Student: The target is a bacterial SH3 domain from Anaerostipes hadrus.

Target sequence: MKATVCNCEKLCVRANPSKDSNVLTIIDVDTVLECELGESTDWCSITKINGIPAIGYCMSRYLKTDESNNRKEVKHG

Starting antibody Fv: VH: EVQLQQSGPELVQPGASVKISCKTSGYTFTKFDMHWVKQSHGKSLEWIGGIIVGIDEPSYKQSFKDKATLTVDKSSSTAYMELNSLTSEDSAVYYCATGNFGYWGQGTLVTVSA VL: DILLTQSPAILSVSPGERVSFSCRASQSVQILLHWFQQRINGSPRLLIEYINNLVSGIPSRFSGSGSGTDFTLTINSVESEDIADYYCQQHDDDYATFGSGTKLEIK

The predicted pose of the binder on its target:
Amino acid sequence: MKATVCNCEKLCVRANPSKDSNVLTIIDVDTVLECELGESTDWCSITKINGIPAIGYCMSRYLKTDESNNRKEVKHG
Amino acid sequence: EVQLQQSGPELVQPGASVKISCKTSGYTFTKFDMHWVKQSHGKSLEWIGGIIVGIDEPSYKQSFKDKATLTVDKSSSTAYMELNSLTSEDSAVYYCATGNFGYWGQGTLVTVSA
Amino acid sequence: DILLTQSPAILSVSPGERVSFSCRASQSVQILLHWFQQRINGSPRLLIEYINNLVSGIPSRFSGSGSGTDFTLTINSVESEDIADYYCQQHDDDYATFGSGTKLEIK
Repeated sequence: MKATVCNCEKLCVRANPSKDSNVLTIIDVDTVLECELGESTDWCSITKINGIPAIGYCMSRYLKTDESNNRKEVKHG
Repeated sequence: EVQLQQSGPELVQPGASVKISCKTSGYTFTKFDMHWVKQSHGKSLEWIGGIIVGIDEPSYKQSFKDKATLTVDKSSSTAYMELNSLTSEDSAVYYCATGNFGYWGQGTLVTVSA
Repeated sequence: DILLTQSPAILSVSPGERVSFSCRASQSVQILLHWFQQRINGSPRLLIEYINNLVSGIPSRFSGSGSGTDFTLTINSVESEDIADYYCQQHDDDYATFGSGTKLEIK
């Protein structure tokens, strides 16, 4: 899914989905990502940064998507 | 231009609470997180915590979890920090800061005296 | 928790001299190390971010260097307006910590 960096001026891209892991790079607010939510909703797995293939993780609370900040309604309910 | 305007100095009794405001202008309030920093008289800077304004989600340094409460009012573009159960050790200047600490308020002096 | 130790606590130099401020981290902070100036009665001012990136509007006499656990702020020719306290800081998204500080005095 596409996401945009928000809620911060700069955001760490990390080797693993943990605050203890190595920082691979720093990205700016408004940077466009492609990423996937893992089992934990706290971290997104990055697949592209500004359209360029990349690997890393960032905290999902600093990302905005058309889906990211809203609970989806239960479709059956 | 970006401005962070803090509320004025406070003189309070031990055991009381105080709520400091940080009114922002010159940028979209929800774009950056907001941080709070304590500076005791003549001492170093101490990070208290931060709040993600857009989702109203605070984080605290462990030593401040029971002392400080961070909130925001998006309609007025204002961040708040409440300090509870004040003692003389809480006497300090308190700053708000945002934009990777590139923008700071002017500081709010809190003095706790008998 | 990361401890940032600055040394010495006080530096006293003459105008035009080169001065260096030391910051040592208790564990690697990678590139997440920043420098601040605070003049008397003023708010902190960001000088350098991510070890060596000079912030816009800061005079070019300021520079940063180091890696991992050992970092240095340098003023290559000290001016009277540089009288201040200087702090290193580690900032990691939703967490920050500041060093103990070094006071610069100018003779």

Tutor: Every structure and every effect on binding here is predicted by computation, not measured.

Student: With each chain numbered sequentially, H: and L: marking the antibody and no prefix the target, what would you anticipate from H:K31A?

Tutor: A large decline in predicted binding. The lysine forms a salt bridge with D30 and lies against V29. Alanine keeps the backbone hydrogen bonds to N7 and C8 but loses those side-chain contacts, so the lysine's reach and charge probably matter. The starting design stays.

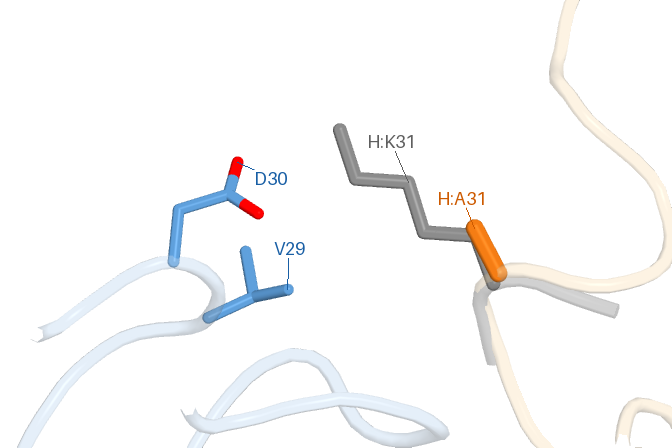
H:K31A near target V29 and D30, with the old side chain gray, the new one orange and target residues blue. These views use one predicted model apiece and draw its polar contacts as dashes; the text goes by what most predictions agree on, which may be fewer bonds.

Student: Does L:D93M, in the third light-chain loop, push affinity up or down?

Tutor: Up, by prediction. Aspartate makes a salt bridge with R14, hydrogen-bonds to the C12 backbone and touches Y62. Methionine gives up the polar links but spreads across C8, K10, L11 and Y62, while neighboring L:D92 gains a backbone hydrogen bond with K19. A longer, flexible side chain seems to fill this spot better. This mutant becomes the best design so far.

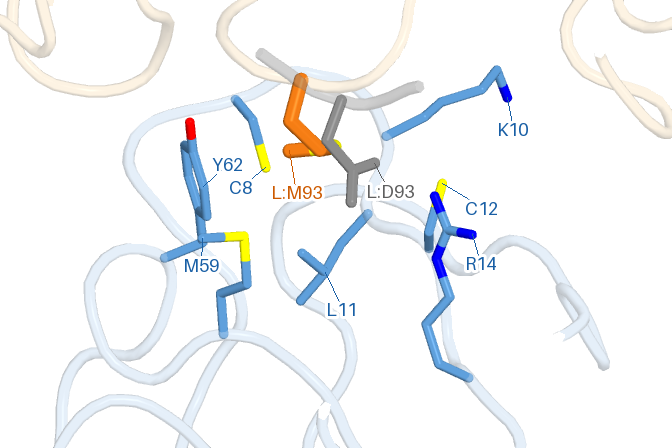
L:D93M with target C8, K10, L11, C12, R14, M59 and Y62.

Student: What is the expected outcome of adding L:I31Y and L:D94Q?

Tutor: Binding is likely much impaired. Beforehand, L:I31 rests on the hydrophobic V23 and I26, and L:D94 forms salt bridges with K19 and R61. The mutant cannot be placed reliably on the target, so there are no new contacts to read. Crowding by tyrosine or loss of the negative charge could be responsible, and neither substitution is kept.

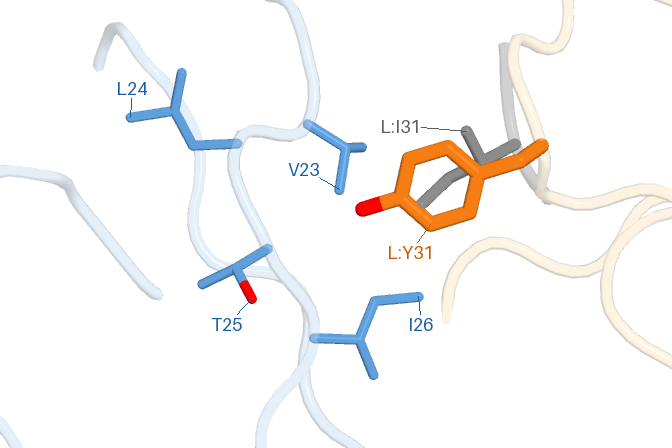
L:I31Y with target V23, L24, T25 and I26.

Student: After H:F32Y and L:D92N, does the antibody bind more or less tightly?

Tutor: Less tightly, the prediction says, so both are dropped. Tyrosine preserves the phenylalanine's contacts with C8, E9 and V29. Asparagine, however, only grazes R14, where aspartate has a salt bridge, and loses the backbone hydrogen bond with K19. The missing charge is the more visible suspect, though this pair cannot establish that.

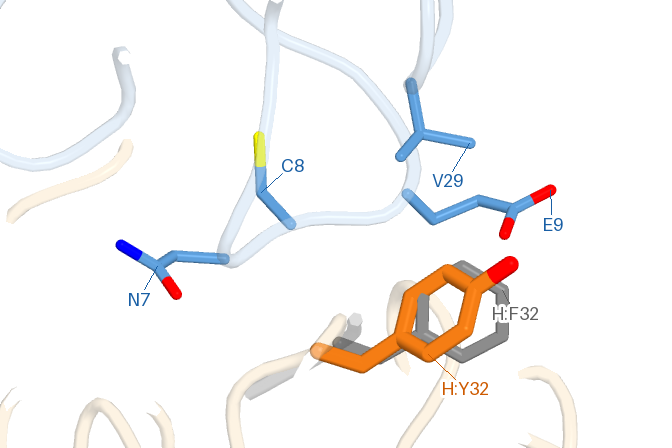
H:F32Y with target N7, C8, E9 and V29.

Student: Does L:D92M show enhanced affinity over the best design so far?

Tutor: No, predicted affinity is sharply diminished. Methionine merely brushes R14 and K19, with neither the salt bridge nor the hydrogen bond. Farther off, H:F32 loses V29 and H:N100 loses its backbone hydrogen bond with E9. Although methionine helps one position along, this site beside two basic residues appears to need its aspartate, which stays.

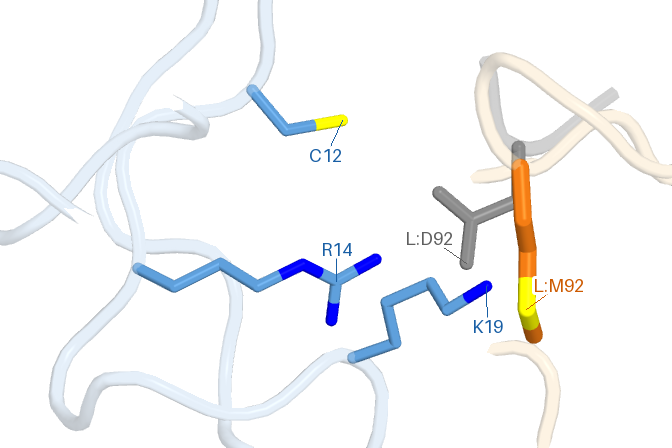
L:D92M with target C12, R14 and K19.

Student: What would you anticipate from H:F29V with H:F32N?

Tutor: A steep predicted decline, with no trustworthy model of the complex. H:F32 normally covers C8, E9 and V29, and asparagine offers much less surface. H:F29 has no consistent target contact, but a phenylalanine there commonly supports the first heavy-chain loop from beneath. Either loss might do the damage, and both phenylalanines remain.

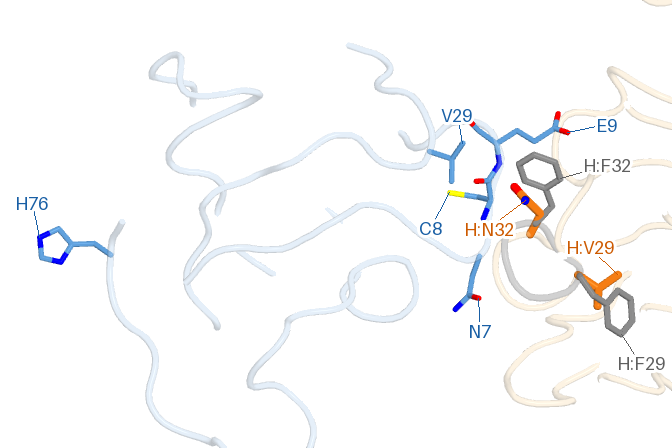
H:F32N and H:F29V with target N7, C8, E9, V29 and H76.

Student: Which way does H:G99K move affinity?

Tutor: Upward, in the prediction. Glycine in this third heavy-chain loop hardly reaches E9, whereas lysine lies along it and forms a salt bridge. H:N100 loses its backbone hydrogen bond with E9, but the new charge pair apparently more than compensates. H:G99K joins L:D93M in the best design so far.

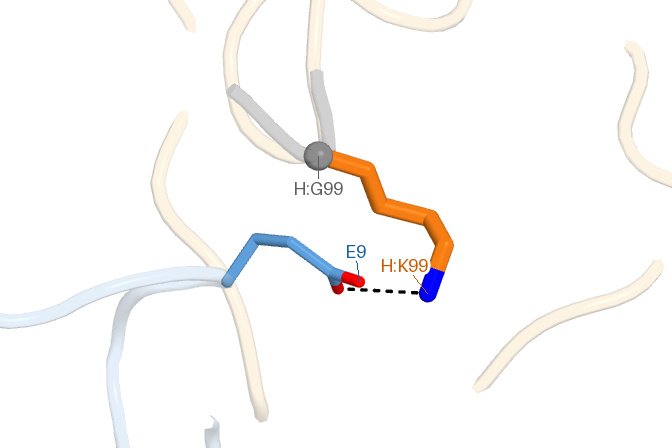
H:G99K with target E9.

Student: What is the expected result of L:M93E against that design?

Tutor: Likely comparable binding. Glutamate keeps L11, C12 and Y62, trades C8 and K10 for M59, and hydrogen-bonds to the C12 backbone. L:D92 swaps its hydrogen bond with K19 for a salt bridge. Since glutamate matches methionine, the earlier gain over aspartate probably reflects length more than removal of charge. Methionine stays.

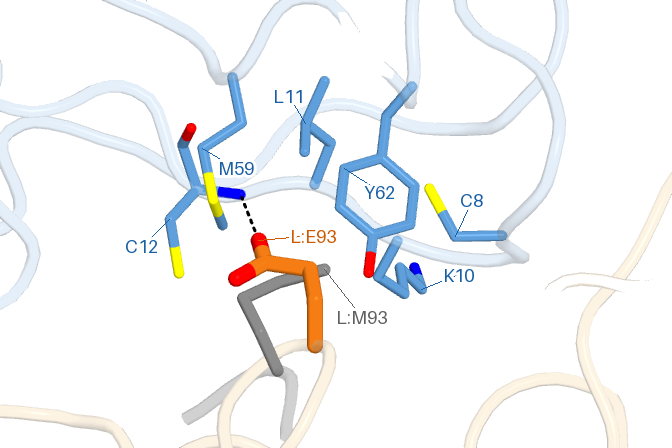
L:M93E with target C8, K10, L11, C12, M59 and Y62.

Student: After H:F32W and H:G54L, is binding tighter or weaker?

Tutor: Weaker, as modelled. Tryptophan gains a hydrogen bond to E9 but loses V29, and leucine settles against N7, which glycine scarcely touches. Meanwhile, the salt bridges from H:K31 to D30 and from H:K99 to E9 disappear. Added bulk at either site may displace these more valuable contacts, and the pair is set aside.

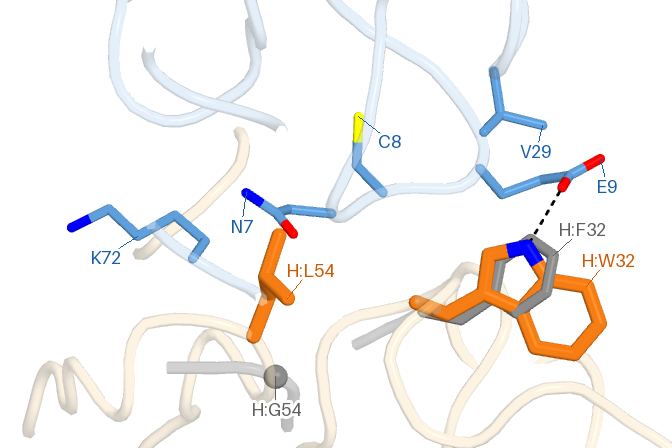
H:F32W and H:G54L with target N7, C8, E9, V29 and K72.

Student: Do H:T30R and L:D94L together enhance affinity?

Tutor: No, they are predicted to diminish it. Arginine, like the threonine it replaces, only skims N7. Leucine forfeits the salt bridges with K19 and R61 for a faint touch on Y62, and L:D92 also lets go of K19. That suggests this basic patch favors an acid, though the substitutions are not separated. Neither carries forward.

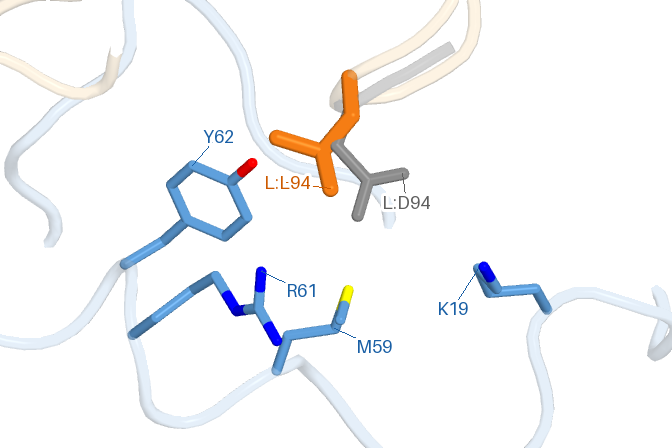
L:D94L with target K19, M59, R61 and Y62.

Student: What would you anticipate from L:V55Q?

Tutor: Essentially no change in predicted binding. Neither valine nor glutamine at this position in the second light-chain loop makes lasting contact with the target, which probably explains the indifference to polarity. Valine stays.

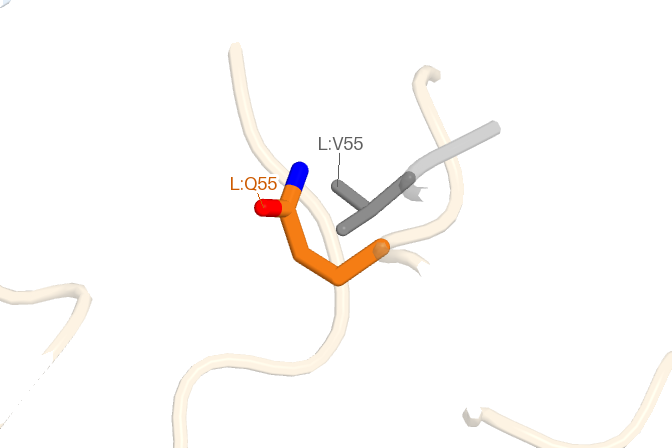
L:V55Q, with no target residue close enough to be drawn.

Student: Does L:Y50D push affinity up or down?

Tutor: Far down, by prediction. The tyrosine lies against K10 and I26. Aspartate might seem a natural partner for K10, but it forms no salt bridge and hardly reaches I26. Nearby, L:L32 shifts from V23 to I26. The site seems to want a broad surface against isoleucine and the lysine's hydrocarbon stem, so tyrosine is retained.

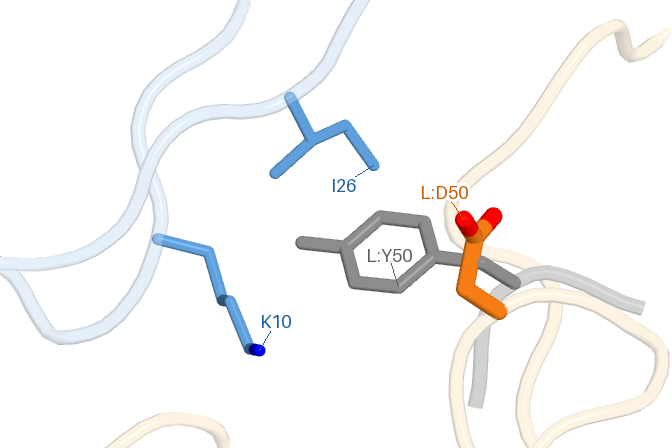
L:Y50D with target K10 and I26.

Student: What is the expected outcome of H:S59G?

Tutor: Binding is likely about the same. Serine, in the second heavy-chain loop, has only a marginal contact with R61, and glycine has no persistent contact at all. Little seems to be at stake in this design, and serine stays.

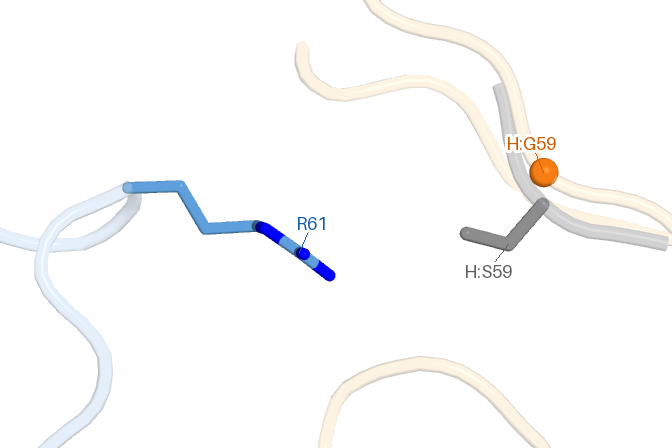
H:S59G with target R61.

Student: After L:L32I, does the antibody hold the target more or less tightly?

Tutor: Much less tightly, according to the prediction. Leucine spans C12 and V23, while isoleucine keeps only C12. L:M93 also loses K10 and C12, and L:D92 its hydrogen bond with K19. The isomers are equally large, but isoleucine branches closer to the backbone, which may spoil the fit and disturb the adjacent loop. Leucine is kept.

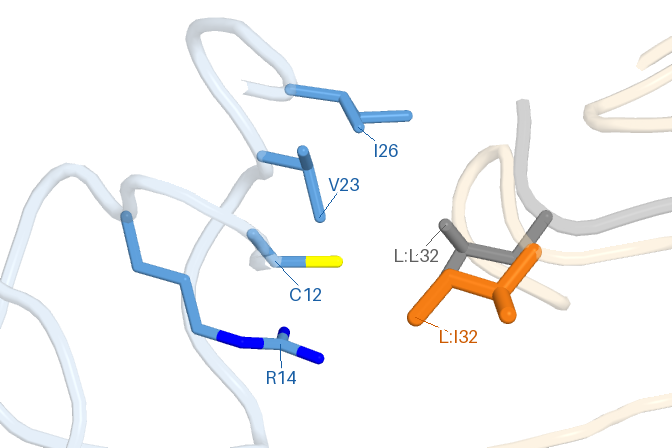
L:L32I with target C12, R14, V23 and I26.

Student: Does H:F32S enhance affinity?

Tutor: No, predicted affinity falls steeply. In place of the ring's contacts with C8, E9 and V29, serine just grazes N7 and C8. H:K31 slips off V29, and H:D33 loses its backbone hydrogen bond with N7. This single substitution isolates the position and suggests that the ring both covers the target and steadies its neighbors. Phenylalanine stays.

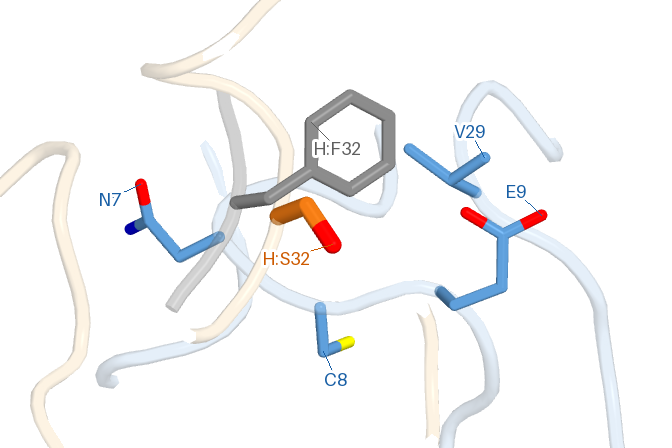
H:F32S with target N7, C8, E9 and V29.

Student: What would you anticipate from H:I52L with L:Q30Y?

Tutor: A predicted improvement. Leucine keeps isoleucine's contacts with N7, R61 and Y62. Nearby, H:E57 lies closer against R61 and H:S59 gains a hydrogen bond to it, though H:D33 loses its backbone bond with N7. On the light chain, glutamine hydrogen-bonds to the backbone of S21 and V23. Tyrosine keeps the S21 bond, leaves V23, lies along D20, S21 and N22, and hydrogen-bonds to D20. Either substitution could supply the gain, and both enter the best design so far.

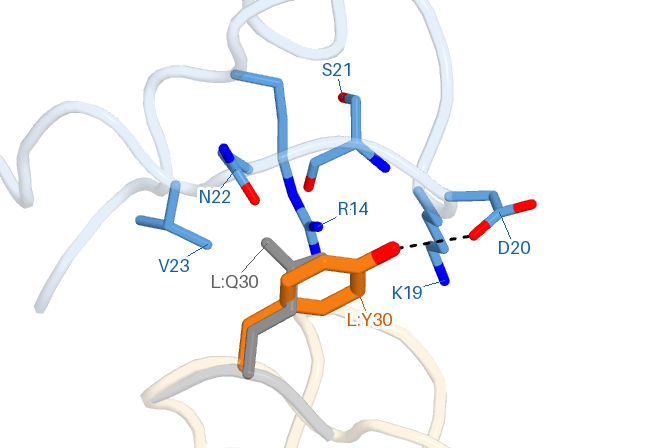
L:Q30Y with target R14, K19, D20, S21, N22 and V23, the old binder laid onto the new pose.

Student: Do L:Y50L and L:D92E together move affinity up or down?

Tutor: Far down, as computed, so neither is adopted. Leucine still touches K10 and I26, and glutamate still forms the salt bridge with R14. But aspartate's contacts with K19 vanish, L:Y30 loses its S21 hydrogen bond and L:I31 loses V23. Preserving hydrophobicity and charge is apparently not enough, although the contacts do not show which substitution costs more.

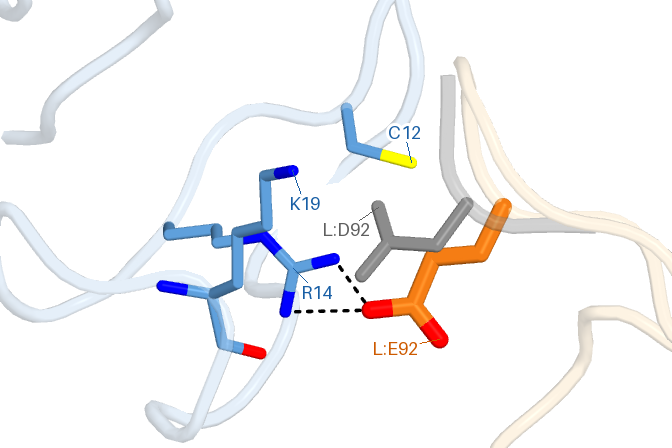
L:D92E with target C12, R14 and K19.

Student: Which design comes out best overall?

Tutor: The one carrying H:I52L, H:G99K, L:Q30Y and L:D93M. It is predicted to bind far better than the start, with a confidently modelled interface.

Final sequence: VH: EVQLQQSGPELVQPGASVKISCKTSGYTFTKFDMHWVKQSHGKSLEWIGGILVGIDEPSYKQSFKDKATLTVDKSSSTAYMELNSLTSEDSAVYYCATKNFGYWGQGTLVTVSA VL: DILLTQSPAILSVSPGERVSFSCRASQSVYILLHWFQQRINGSPRLLIEYINNLVSGIPSRFSGSGSGTDFTLTINSVESEDIADYYCQQHDMDYATFGSGTKLEIK

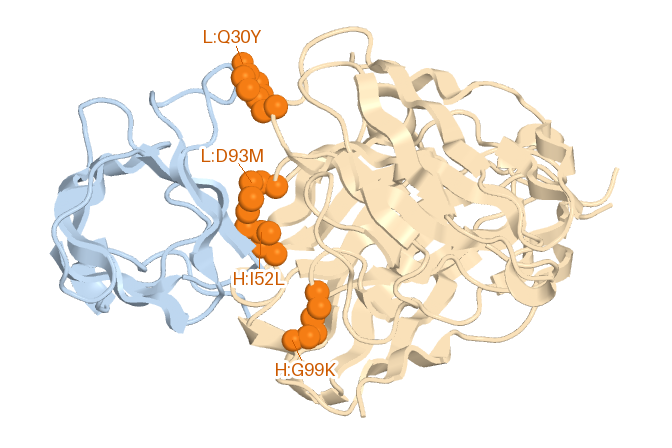
The whole final complex, with the target pale blue, the binder pale orange and side chains that differ from the start as orange spheres.

Student: What does this target want from a binder?

Tutor: The predictions favor matching its charged patches: lysines at H:31 and H:99 for D30 and E9, and aspartate at L:92 for R14 and K19. Aspartate at L:94, facing K19 and R61, also looks worth keeping, though that evidence comes only from paired substitutions.

They also favor closely fitted surfaces: phenylalanine at H:32 over C8, E9 and V29, leucine at L:32 across C12 and V23, and tyrosine at L:50 against K10 and I26. L:93 suits a long side chain, methionine or glutamate, reaching L11 and Y62. Leucine at H:52 and tyrosine at L:30 are favored as a pair, while L:55 and H:59 look tolerant of the substitutions tried.

They argue against removing the key charges, shrinking the aromatic rings, adding bulk that disrupts existing salt bridges, and assuming that a similar side chain is safe, since even leucine to isoleucine carries a large predicted cost at L:32.